User: A tryptophan sits in a loop of my target, near a methionine and two cysteines. The target is a DUF4920 domain-containing protein from the Bacteroidota/Chlorobiota group, possibly just one domain, and the minibinder has 78 residues.

Target: MKYLLLIATLVFTLNSCDNASQTKNKTEQKQVLNPVEGEVYGNKIANENIIMANTLAQQMANDDEMELKLEGNINAVCQMSGCWMDMNLGDGEIVHVTFKDEAFTLPKDITGKNAVIEGVAIRQEVPVAELKKAAIAEGKSQDEIDAINQPKIEYYFEANGVTLRK

Starting binder: PPPLPPPERRRRLERLLERLERGGWEAFRRLDPREARLLEEYAEEDPEFAEALRELHRRGRRGMRRFLERAREVVRRQ

Structure prediction before any mutation:
Amino acid sequence: MKYLLLIATLVFTLNSCDNASQTKNKTEQKQVLNPVEGEVYGNKIANENIIMANTLAQQMANDDEMELKLEGNINAVCQMSGCWMDMNLGDGEIVHVTFKDEAFTLPKDITGKNAVIEGVAIRQEVPVAELKKAAIAEGKSQDEIDAINQPKIEYYFEANGVTLRK
Amino acid sequence: PPPLPPPERRRRLERLLERLERGGWEAFRRLDPREARLLEEYAEEDPEFAEALRELHRRGRRGMRRFLERAREVVRRQ
Repeated sequence: MKYLLLIATLVFTLNSCDNASQTKNKTEQKQVLNPVEGEVYGNKIANENIIMANTLAQQMANDDEMELKLEGNINAVCQMSGCWMDMNLGDGEIVHVTFKDEAFTLPKDITGKNAVIEGVAIRQEVPVAELKKAAIAEGKSQDEIDAINQPKIEYYFEANGVTLRK
Repeated sequence: PPPLPPPERRRRLERLLERLERGGWEAFRRLDPREARLLEEYAEEDPEFAEALRELHRRGRRGMRRFLERAREVVRRQ
């Protein structure tokens, strides 16, 4: 009888740990009134204050980090596990989107779809020297490397939610 | 599909790396399912390769150099 009670307690504790992880994810979801309609990954997104992706550069002119909701077309998605996507910013520019805590992944066949993302946008200035190093590593021609004479702004986004519009 | 025999798997990694070295991030963005599975297999076997691959996913283009350096080391050791 003593050993049977100890065994039952141990099993119950292990199951509680697994449930605690699932409960933590549920507890962090906010109530969202009037969410963006579509296929939801991660948190639902309120259908307000959504910035078009092609204005991101203007929106971030004076801030290297901002909480934003962006809408744009998906340029590419990770073909391994769907663990990142690129969103078009216009003029051949993209924002590289990853998912907070790797909490969700996306389907791999969604290139060209419209999406709304919510999270933190990050702007980084990349110096000419670093751009040249990257071009060398990628095997660019000397003419291509020599054409690099200005720093480039790169954009990153850590999303806590993605909604694919229909 | 069944896993490739080890010598064939290594030769496919070598060809994939040559393509990625020429095309960089753009080539990586367009991996097909067989190429993706090949990289996953190596990541399951080599923790440093797995870390380089995770960094590549996180940083995109900026992660390519470290990833290619690590992948060349994996090929050399085979």

How does the binder meet that tryptophan?

Model: The binder's Trp25, Arg29 and His57 lie against it, at target position Trp84. Every structure and binding effect here is calculated, not measured. Each mutant is compared with the baseline, the best binder so far.

User: Binder Glu40, in helix 3, rests on target Met80. What does Glu40 to Asp do?

Model: It is predicted to be deleterious, and no reliable pose emerges. Aspartate keeps the charge but is one carbon shorter, so reach toward Met80 may matter.

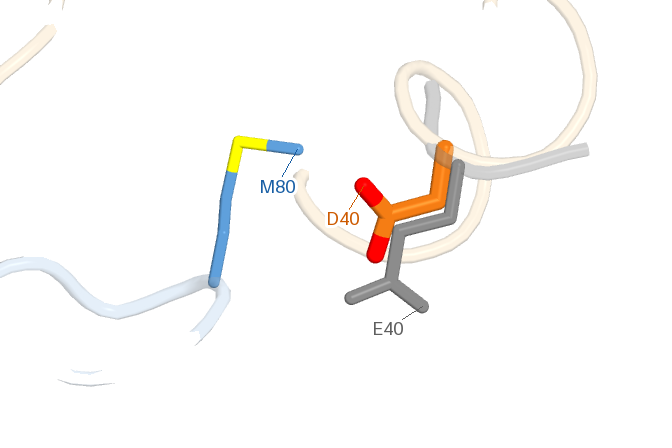
Glu40 to Asp near target Met80, with the old side chain gray, the new one orange and target residues blue. Dashes in these pictures mark polar contacts in a single prediction; the description keeps to bonds found in a majority of the models.

User: What about Phe28 to Tyr, Arg61 to Pro and Arg65 to Val? Phe28, in helix 2, touches target Met80. In helix 5, Arg61 pairs with target Glu138 and Arg65 lies on Ala137.

Model: Together they are expected to help, and become the baseline. Tyr28 now meets target Trp84, Pro61 meets His96, and Val65 covers Ala134 and Ala137. Binder Trp25 gains a hydrogen bond to target Asp86, while His57 loses one to Trp84. Compact nonpolar residues may fit better than the arginines, but no edit can be credited alone.

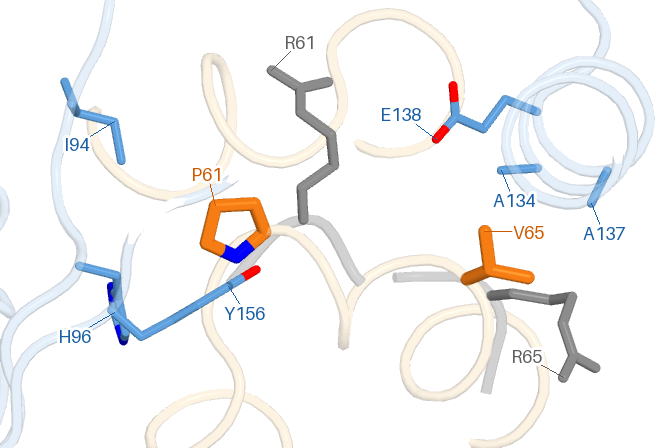
Arg61 to Pro and Arg65 to Val, with target His96, Ala134, Ala137 and Glu138.

User: And Arg54 to Lys, Arg59 to Gln and Val74 to Leu? Arg59, in helix 4, grazes target His96 and Tyr156; the others make no lasting contact.

Model: This mutant is predicted to be beneficial, so all three carry forward. Lys54 brushes target Glu102, Gln59 grazes the same pair, and Leu74 stays off the target. Binder Arg29 loses its salt bridge to target Asp86. These contacts don't explain the gain.

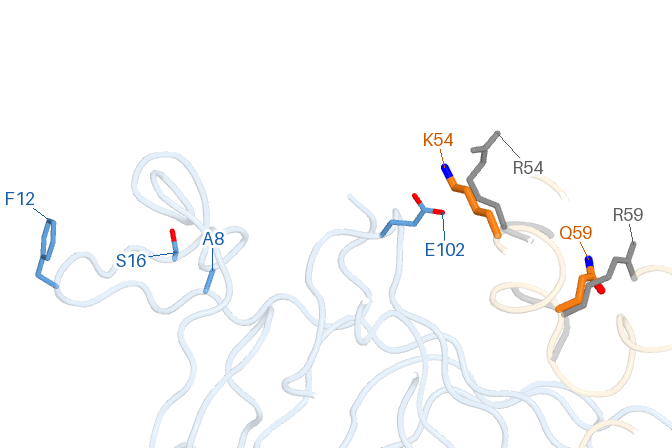
Arg54 to Lys and Arg59 to Gln, with target Ala8, Phe12, Ser16 and Glu102.

User: Suppose I make Lys54 to Arg, where the lysine skims target Glu102?

Model: That is predicted to be neutral, so the baseline stands. Arginine makes no stable contact, suggesting the touch on Glu102 counts for little.

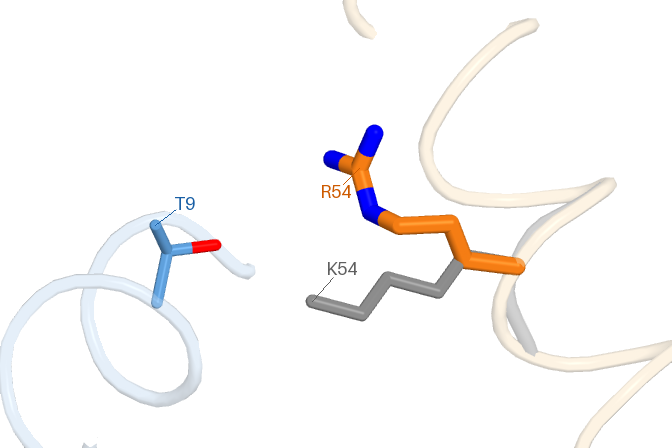
Lys54 to Arg near target Thr9, with the old binder laid onto the new pose.

User: Binder Arg29, in helix 2, hydrogen-bonds to target Asn75 and leans on Ala76 and Trp84. How does Arg29 to Thr fare?

Model: The edit is expected to help and joins the baseline. Threonine keeps both packing contacts without the Asn75 bond, though binder Arg22 loses a backbone hydrogen bond with target Lys140. A short branched side chain may cover this patch with less flexibility to give up.

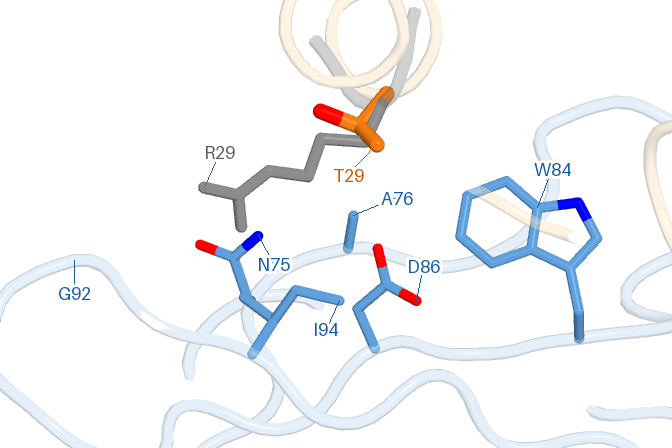
Arg29 to Thr, with target Asn75, Ala76, Trp84 and Asp86.

User: Gly60, in the binder loop before helix 5, makes a backbone hydrogen bond to target His96. What about Gly60 to Leu?

Model: Leucine is predicted to be strongly deleterious, leaving no trustworthy pose. The turn probably needs glycine's backbone freedom or lacks room for a side chain.

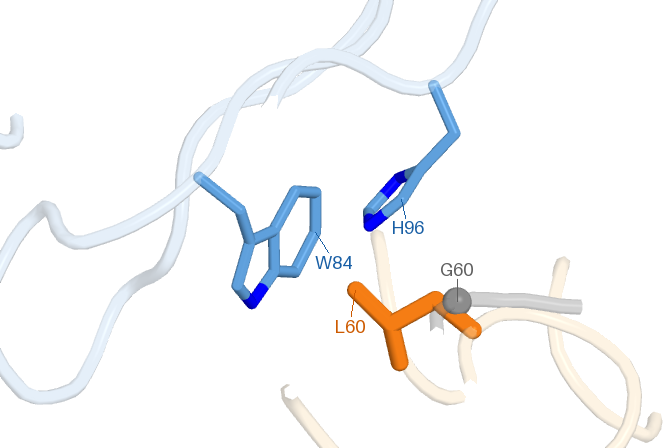
Gly60 to Leu, with target Trp84 and His96.

User: Consider Leu31 to Val, Lys54 to Arg and Val65 to Arg. Loop residue Leu31 grazes target Gln79 and Met80, Lys54 forms a salt bridge with Glu102 in this model, and Val65 covers Ala134 and Ala137.

Model: The net effect is predicted to be neutral, and none is kept. Val31 settles on target Gln79, Arg54 drops the bridge, and Arg65 only skims Lys133 and Ala137. Binder Leu53 leaves target Met80. These positions may be tolerant, or the effects may cancel.

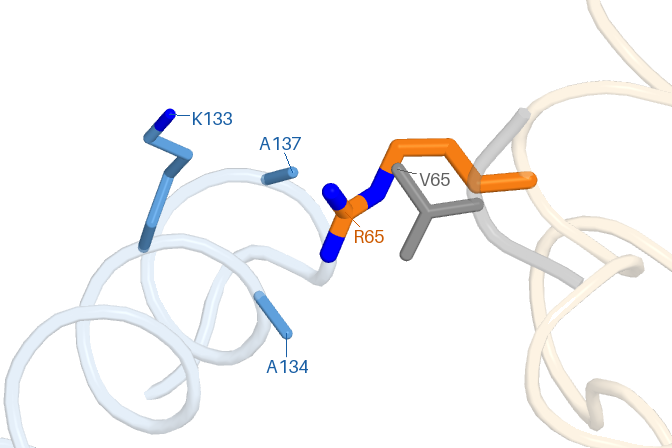
Val65 to Arg, with target Lys133, Ala134 and Ala137.

User: What of Trp25 to Leu, Glu40 to Trp and Arg62 to Leu? Trp25 lies on target Trp84 and His96 and bonds to Asp86. Glu40 touches Met80, while Arg62 bonds to Gln124 and rests on Tyr156.

Model: Expect them to hurt badly; the model cannot place the binder with confidence. Lost ring surface, lost hydrogen bonds or crowding near target Met80 could each contribute.

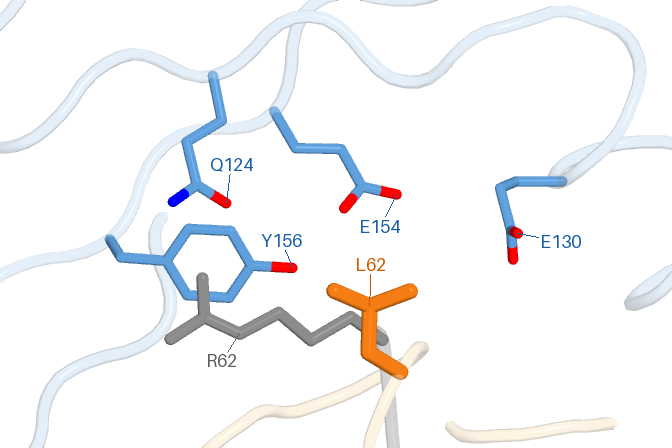
Arg62 to Leu laid onto the earlier pose, with target Gln124, Glu130, Glu154 and Tyr156.

User: Binder Arg30, in helix 2, hydrogen-bonds to the backbone of target Asn75. Does Arg30 to Tyr matter?

Model: The swap is predicted to be neutral and isn't adopted. Tyrosine holds no contact, while binder Leu31 settles on target Met80. The hydrogen bond seems dispensable.

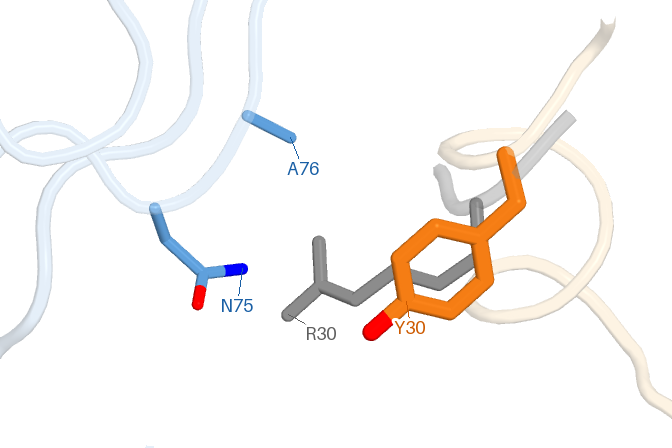
Arg30 to Tyr, with target Asn75 and Ala76.

User: And Gln59 to Arg, where glutamine lightly touches target His96 and Tyr156?

Model: Restoring arginine is predicted to be beneficial, giving a new baseline. Its own contacts stay faint, but binder Arg62 trades target Gln124 and Tyr156 for salt bridges with Glu130 and Glu154. The gain may be indirect, or come from added positive charge near those acids.

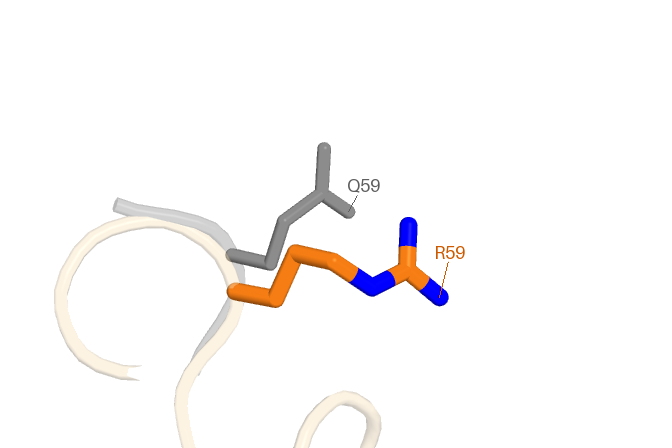
Gln59 to Arg, with no target residue near enough to draw.

User: How about Tyr28 to Phe, His57 to Arg and Arg59 to Leu? Tyr28 touches target Trp84 and Arg59 grazes His96 and Tyr156. His57, in helix 4, lies on Cys83 and Trp84, with a backbone hydrogen bond to His96.

Model: This set is expected to hurt severely. The new residues keep those contacts, and Phe28 adds target Met80. However, binder Gly60 loses its bond to target His96, and Arg62 its bridge to Glu130. Those indirect losses may be responsible.

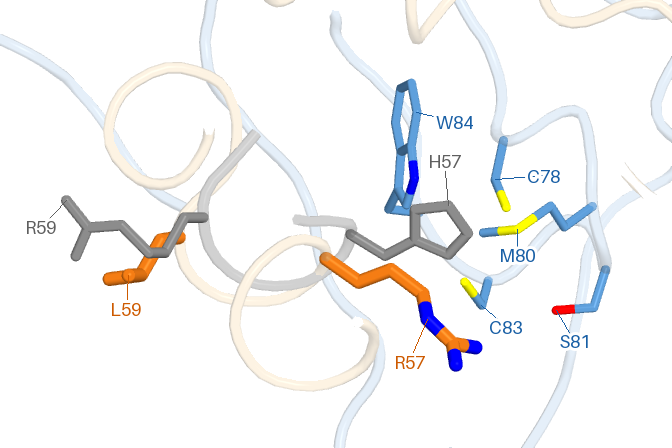
His57 to Arg and Arg59 to Leu, with target Cys78, Met80, Cys83 and Trp84.

User: Binder Glu40 and Leu53 both press on target Met80, and Lys54 brushes Glu102. What follows from Glu40 to Arg, Leu53 to Tyr and Lys54 to Leu?

Model: They are predicted to be highly deleterious. The binder shifts, Arg40 and Leu54 hold no contact, and Tyr53 hardly reaches Met80. Binder Arg62 also loses its bridge to target Glu130. A looser fit around the methionine is a plausible cause.

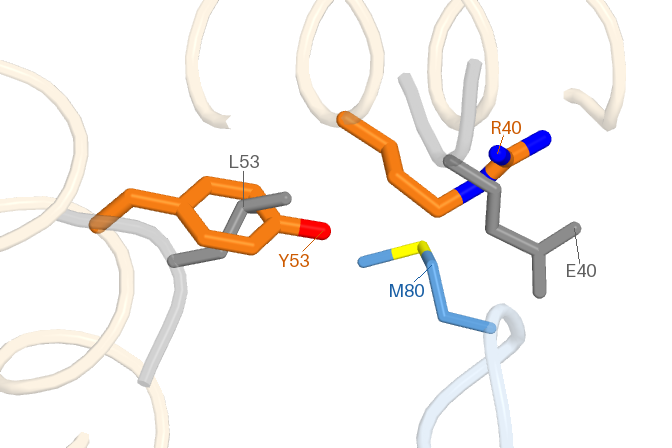
Glu40 to Arg and Leu53 to Tyr, with target Met80.

User: Take Ala36 to Gly, His57 to Tyr and Arg58 to Glu. Ala36 skims target Gln79 and Met80, His57 contacts Cys83, Trp84 and His96, and Arg58 skims His96 and Thr98.

Model: The combination is expected to hurt greatly. Tyr57 adds target Met80, Gly36 skims only Met80, and Glu58 touches what arginine did. The pose moves, parting binder Pro61 from target His96 and breaking Arg62's bridge to Glu130. The larger ring, reversed charge or glycine's weakening of helix 3 could be responsible.

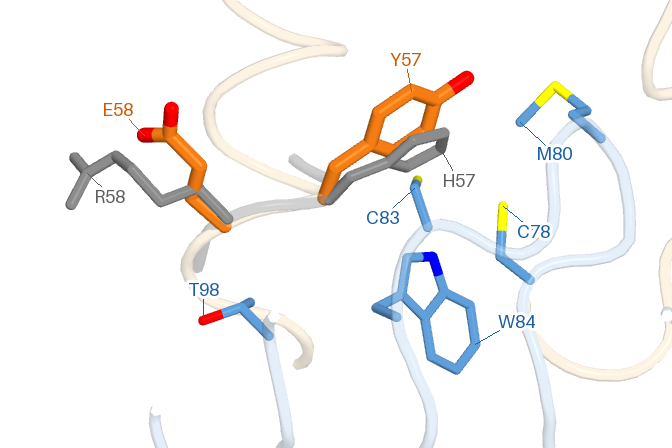
His57 to Tyr and Arg58 to Glu, with target Met80, Cys83, Trp84 and Thr98.

User: What about Trp25 to Phe, Glu40 to Gln and Leu53 to Phe? Trp25 contacts target Trp84, His96 and Asp86; the other two touch Met80.

Model: Though conservative, these edits are predicted to be very deleterious, with no dependable pose. Phenylalanine lacks the ring NH to bond with target Asp86, and the other edits may disturb the fit around Met80. Their shares can't be separated.

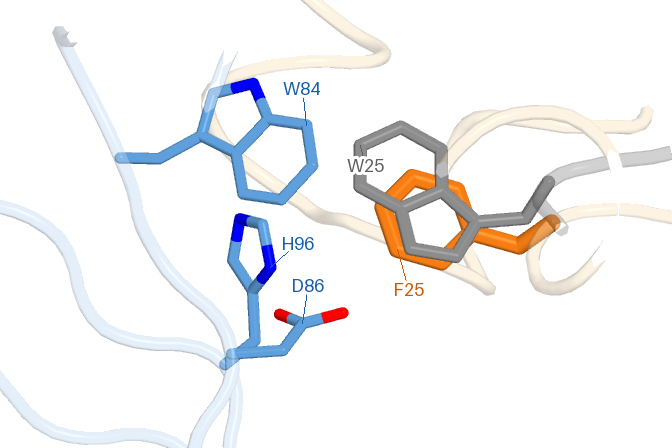
Trp25 to Phe, with target Trp84, Asp86 and His96.

User: And Trp25 to Gln, His57 to Arg and Arg58 to Glu? Trp25 and His57 both contact target Trp84 and His96, also reaching Asp86 and Cys83 respectively. Arg58 grazes His96 and Thr98.

Model: They are expected to hurt substantially, and the pose is uncertain. Removing two rings from around target Trp84 may be the cause, though the charge reversal could contribute.

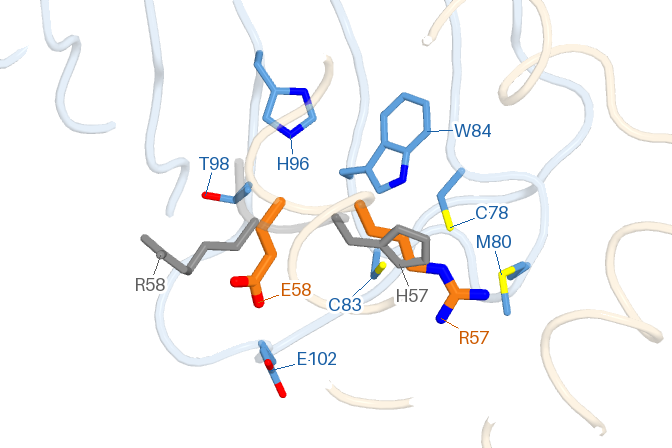
His57 to Arg and Arg58 to Glu laid onto the earlier pose, with target Cys83, Trp84, His96 and Thr98.

User: Which design is best overall?

Model: The baseline carrying Tyr28, Thr29, Lys54, Pro61, Val65 and Leu74, with Arg59 restored. It is predicted to bind far better than the start, with a confidently modelled interface.

Final binder: PPPLPPPERRRRLERLLERLERGGWEAYTRLDPREARLLEEYAEEDPEFAEALKELHRRGPRGMVRFLERARELVRRQ

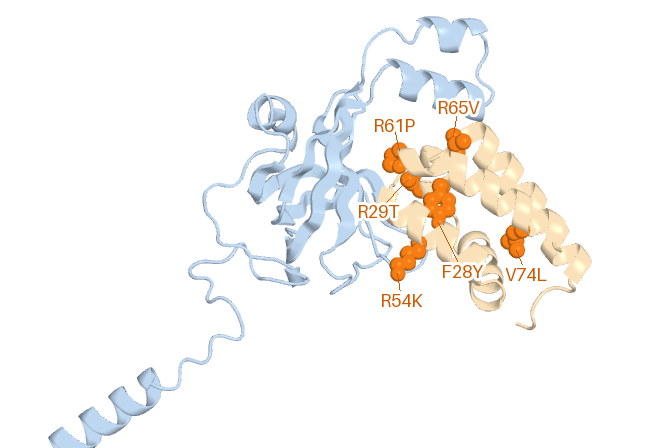
The final complex, with the target pale blue, the binder pale orange and side chains differing from the start as orange spheres.

User: What does this target want from a binder?

Model: The predictions favor surrounding target Trp84 with the rings of Trp25, Tyr28 and His57 plus a compact Thr29, with Trp25 also bonding to Asp86. Target Met80 suits the aliphatic surfaces of Leu39, Leu53 and Glu40's stem. Target His96 takes backbone hydrogen bonds from His57 and Gly60, with Pro61 alongside. Positive charge is favored at binder position 59, and Arg62 pairs with target Glu130 and Glu154. Val65 rests on target Ala137 and Glu138, though that position seems more tolerant.

The predictions argue against shortening Glu40 or putting bulk at Gly60. Replacing Trp25, Leu53 or His57 also looks risky, although those edits appear only in combinations.